# Point mutations in a nanobody against an Acinetobacter DUF4142 domain-containing protein

Target sequence: MIHRFLFSTLVILSCTAIAPTYAASQQHAVQTLTETSKASASHQADFNLFIRLMEQVDMHKMTMMTEEDEQNARVEQKAQVGEVIKNLQALSHSLDQANFMTAEGKKVKAAFVAYNDDSIYLLKNQEQWENDEKQKEKLIENSTQLNQNLIEALQNLKMLAGQ

Starting nanobody (VHH): EVQLLESGGGLVQPGGSLRLSCAASGFKSDAWLSYWVRQAPGKGPEWVSTIIDLLFMIYYADSVKGRFTISRDNSKNTLYLQMNSLRAEDTAVYYCAKNGYFPPIPNPRYRGQGTLVTVSS

The site on the DUF4142 domain-containing protein was largely helical. The nanobody's CDR2 covered a hydrophobic patch around target I51, M54 and L154, its CDR3 reached target Y115 and N147, and its framework met the target segment from H60 to E67. Residues are numbered sequentially along each chain, not by an antibody scheme.

All structures and effects on binding were computed with a model rather than measured. Each trial changed the best design so far, called the template, and was compared with it.

## Trial 1: L55I

In CDR2, L55 lay against target F50, I51, M54 and L154. Its replacement by isoleucine was predicted to strengthen binding, and L55I entered the template. The new side chain kept those partners and added target F47. Since the two residues are isomers, the gain probably came from a shape better fitted to this hydrophobic patch.

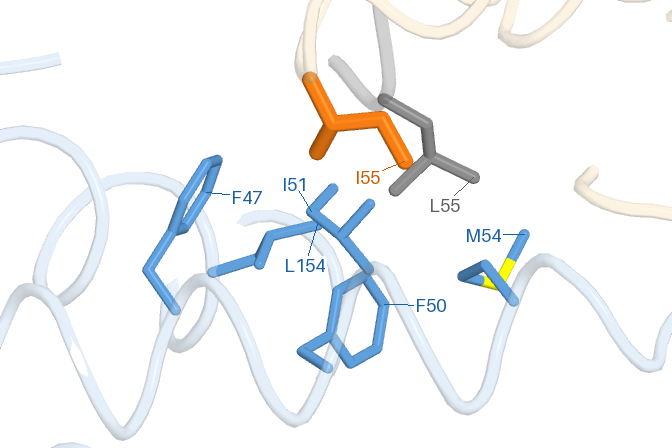
L55I with target F47, F50, I51, M54 and L154, showing the old side chain in gray, the new in orange and target residues in blue. Dashes in these pictures mark polar contacts in a single prediction; a bond that most other predictions lack is treated as absent in the text.

## Trial 2: Y35F

Y35F removed the hydroxyl from a CDR1 tyrosine that touched target T63 and hydrogen-bonded to target E67. The calculation disfavored the mutation. F35 found no stable partner, the nanobody shifted, and binder R111 lost its salt bridge to E67. The hydroxyl may therefore have helped position the nanobody against this acidic loop residue.

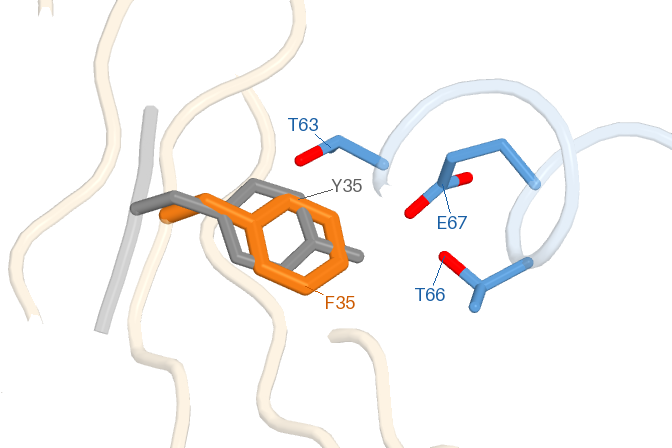
Y35F with target T63, T66 and E67.

## Trial 3: I55G

Binder I55, seated among target F47, F50, I51, M54 and L154, was changed to glycine. The predicted effect was strongly negative. In the altered pose, G55 only grazed target K158. Binder F56 reached target L154, but this apparently could not make up for removing an entire hydrophobic side chain from the patch.

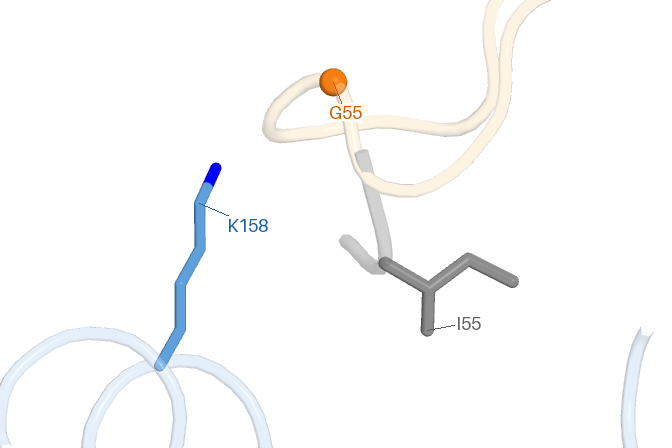
I55G with target K158, the old binder superimposed on the new pose.

## Trial 4: W32V

W32 in CDR1 hydrogen-bonded to target N147 and rested on target L150, I151 and L154. With valine there, the nanobody was expected to be a weaker binder. V32 made only marginal contact with I151, and as the pose changed, binder F102 moved onto target F50, L150 and L154. Valine likely failed to replace both the broad face and the hydrogen-bond donor of the indole ring.

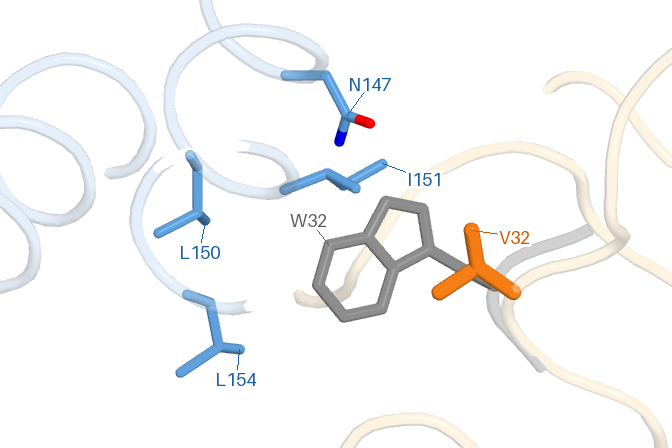
W32V with target N147, L150, I151 and L154.

## Trial 5: L33W

The neighboring CDR1 residue, L33, touched target M59 and was enlarged to tryptophan. This was computed to be highly unfavorable. Although W33 contacted target M54, M59 and M62, the nanobody moved, separating binder Y35, W47 and I55 from target T63, M64 and I51, respectively. The bulky ring seemed to gain local contacts at the expense of the wider fit.

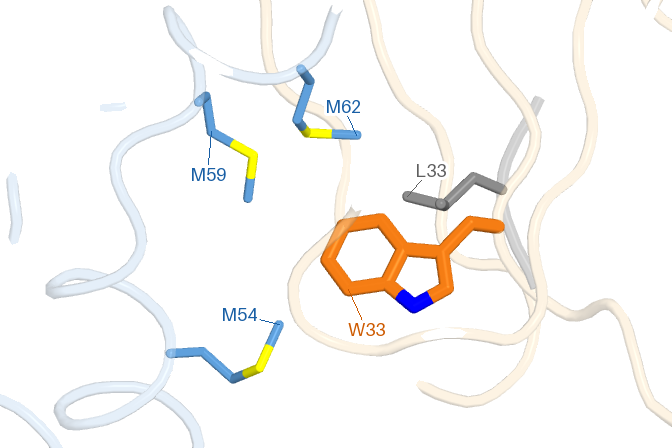
L33W with target M54, M59 and M62.

## Trial 6: Y59F

Binder Y59, in CDR2, hydrogen-bonded to the backbone of target M54 and leaned on target M59. Phenylalanine in its place was predicted to weaken binding. The ring still met target M59, but the hydrogen bond was gone, the pose shifted and binder I55 lost contact with M54. This suggested an anchoring role for the hydroxyl.

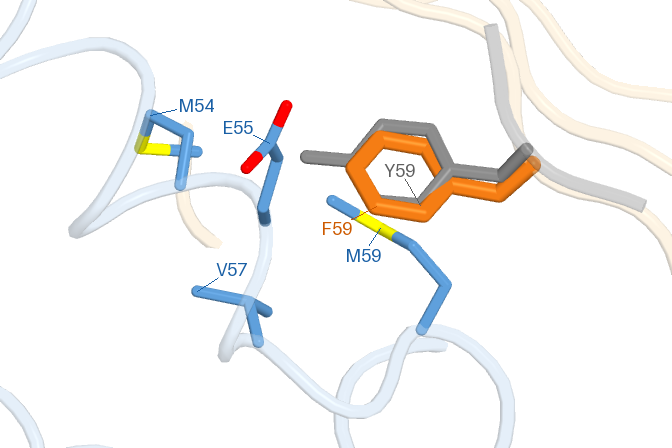
Y59F with target M54, E55, V57 and M59.

## Trial 7: G100H

Histidine was introduced at G100, a CDR3 residue in faint contact with target N147. The predicted effect was negative. H100 engaged N147 no better, while binder L33 and I55 lost their respective contacts with target M59 and M54. The local contacts did not explain the result, though glycine may permit a loop conformation less accessible to histidine.

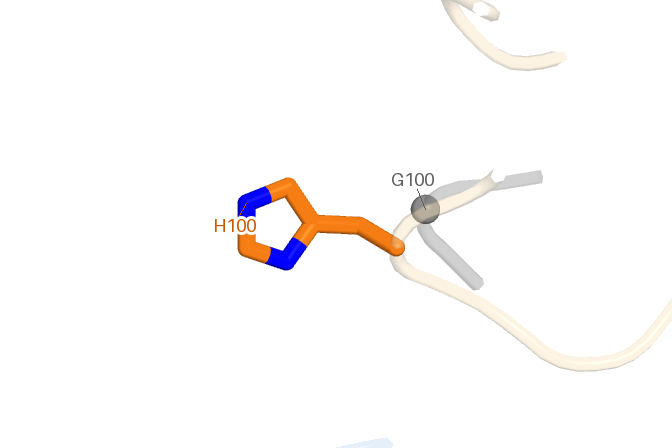
G100H, with no target residue near enough to be drawn.

## Trial 8: I55T

I55T placed a smaller, polar side chain where isoleucine had contacted target F47, F50, I51, M54 and L154. It was disfavored by the calculation. Threonine retained only F47 and I51, and binder W32 lost its hydrogen bond and part of its packing. The penalty was milder than for glycine, consistent with threonine partly filling a site suited to a larger hydrophobic group.

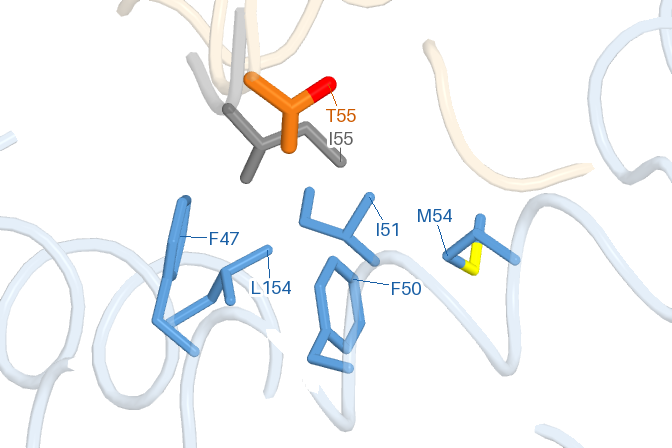
I55T with target F47, F50, I51, M54 and L154.

## Trial 9: I105R

I105 in CDR3, which touched target S119 and L122, was mutated to arginine. The variant was expected to bind more weakly. R105 lay against target Y115, formed a salt bridge with target D118 and hydrogen-bonded to target S143. However, binder Y101, P103 and P104 each lost packing, so disruption along the loop may have outweighed the new polar bonds.

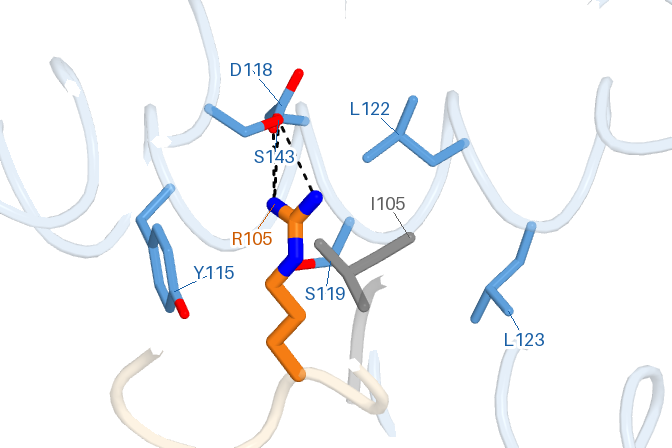
I105R with target Y115, D118, S119, L122, L123 and S143.

## Trial 10: T50Q

T50 in CDR2 sat against target M59. Substituting glutamine was predicted to weaken binding greatly. Q50 merely brushed target M59, H60 and T63, and binder L33 and Y59 both lost contact with target M59. The longer polar side chain probably disturbed the close packing around that methionine.

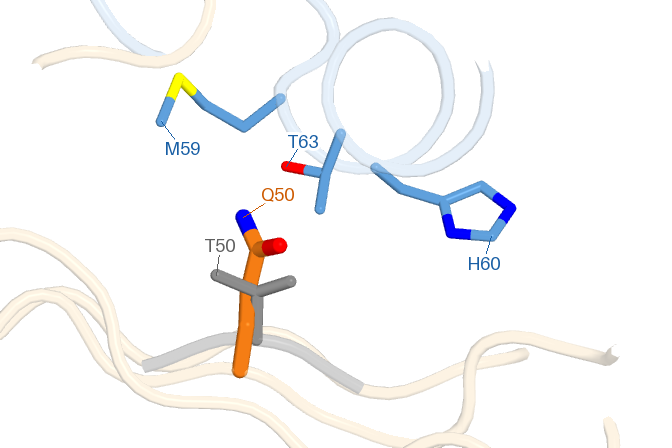
T50Q with target M59, H60 and T63.

## Trial 11: R109D

R109D reversed the charge of a CDR3 arginine that touched target T66, hydrogen-bonded to its backbone and formed a salt bridge with target E67. The calculation strongly disfavored it. D109 held no lasting contact, and the nanobody shifted. Aspartate was presumably too short to reach the backbone and was likely repelled by E67.

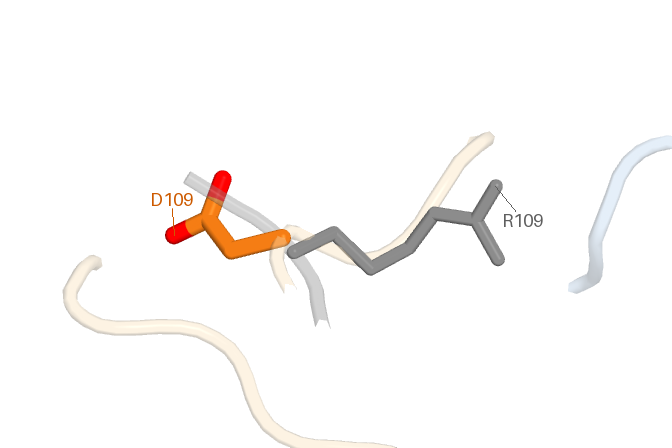
R109D, with the old binder superimposed on the new pose and no target residue near enough to be drawn.

## Trial 12: Y59M

Binder Y59, with its hydrogen bond to the target M54 backbone and its contact with target M59, was next changed to methionine. This was computed to be very unfavorable. As with phenylalanine, contact with target M59 survived, the hydrogen bond disappeared and the pose moved. The larger penalty suggested that the rigid ring mattered in addition to the hydroxyl.

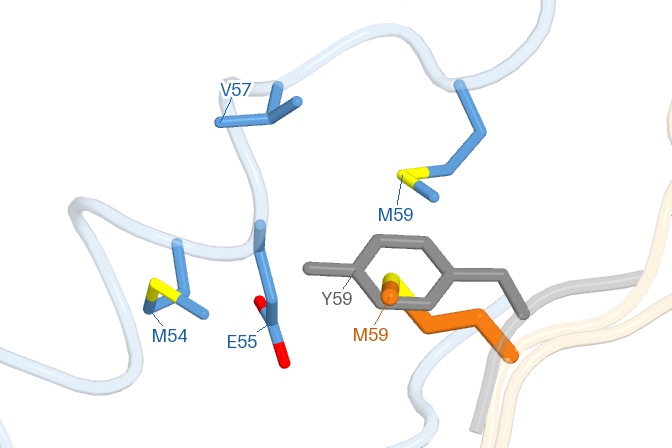
Y59M with target M54, E55, V57 and M59.

## Trial 13: Y101R

Y101 in CDR3 hydrogen-bonded to target T144 and lay against it and target N147. Arginine at this position was favored by the calculation, and Y101R joined L55I in the template. R101 formed a salt bridge with target D118, rested on target Y115, and hydrogen-bonded to the Y115 backbone and to target S119 and S143. This network apparently outweighed the packing lost at binder P104 and I105. Arginine had also reached D118 from position 105, so the benefit seemed to depend on where the loop presented the charge.

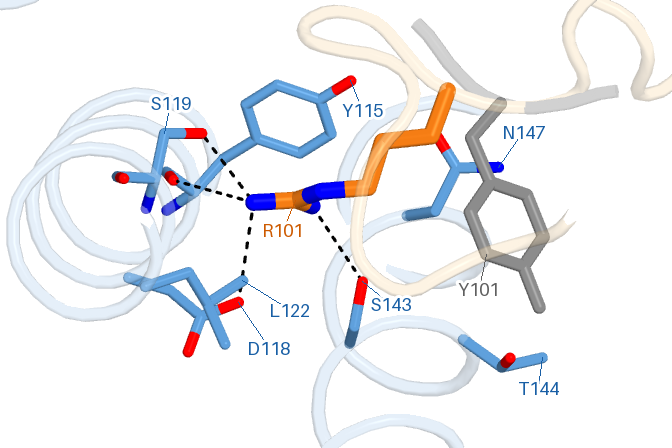
Y101R with target Y115, D118, S119, L122, S143, T144 and N147.

## Trial 14: L54I

L54 in CDR2 contacted target I151, L154 and Q155, and its backbone hydrogen-bonded to target K158. The isoleucine variant was expected to be a much weaker binder. I54 kept all these partners except Q155, while binder W32 exchanged target I151 for Y115 and binder M57 left target E55. Branching nearer the backbone may have displaced neighboring residues, although these modest changes did not fully explain so large an effect.

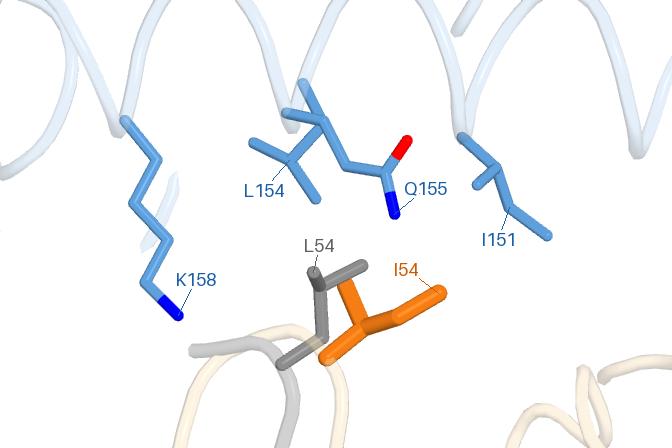
L54I with target I151, L154, Q155 and K158.

## Trial 15: P106L

Leucine replaced P106, a CDR3 residue nestled against target L122, W129 and I140. The predicted effect was negative. L106 kept L122 but traded W129 and I140 for target S119 and L123, and binder F102 and P103 each lost a contact. Proline's constrained backbone probably helped hold the loop in shape.

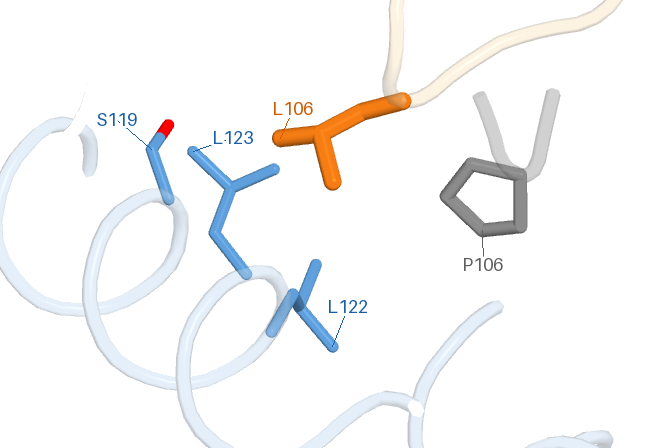
P106L with target S119, L122 and L123, the old binder superimposed on the new pose.

## The final design: L55I/Y101R

The best design carried L55I/Y101R. It was predicted to bind much more strongly than the starting nanobody, although its interface was modelled with only moderate confidence.

Final sequence: EVQLLESGGGLVQPGGSLRLSCAASGFKSDAWLSYWVRQAPGKGPEWVSTIIDLIFMIYYADSVKGRFTISRDNSKNTLYLQMNSLRAEDTAVYYCAKNGRFPPIPNPRYRGQGTLVTVSS

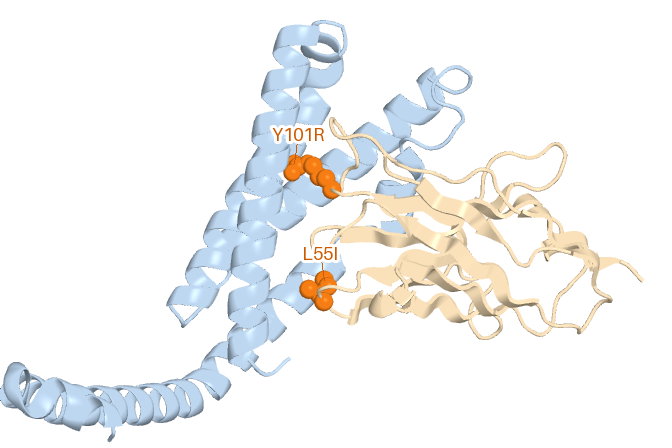
The whole final complex, with the target in pale blue, the binder in pale orange and the L55I/Y101R side chains as orange spheres.

## What the predictions favored at this site

On the target's hydrophobic helical surface, the predictions favored closely fitted nonpolar side chains: binder I55 against target F47, F50, I51 and L154, with binder L54 and W32 against target I151 and L154. W32 also supplied a hydrogen bond to target N147. Shape appeared to matter as much as hydrophobicity, since changing leucine to isoleucine was favored at position 55 and strongly disfavored at 54. Around target M59, the preferred binder residues were L33, T50 and Y59, although the tyrosine's hydrogen bond was not evident in the final model.

The target's acidic residues were best met by well-placed donors and positive charges: binder R101 for target D118, and binder Y35, R109 and R111 for target E67. Within CDR3, G100 and P106 were preferred to the replacements tried, probably for reasons of loop shape.

The calculations argued against shrinking binder positions 32 or 55, enlarging 33 or 50, removing the hydroxyl at 35 or 59, placing arginine at 105, or making 109 acidic. New contacts alone did not ensure stronger predicted binding, and had to be weighed against those lost elsewhere in the interface.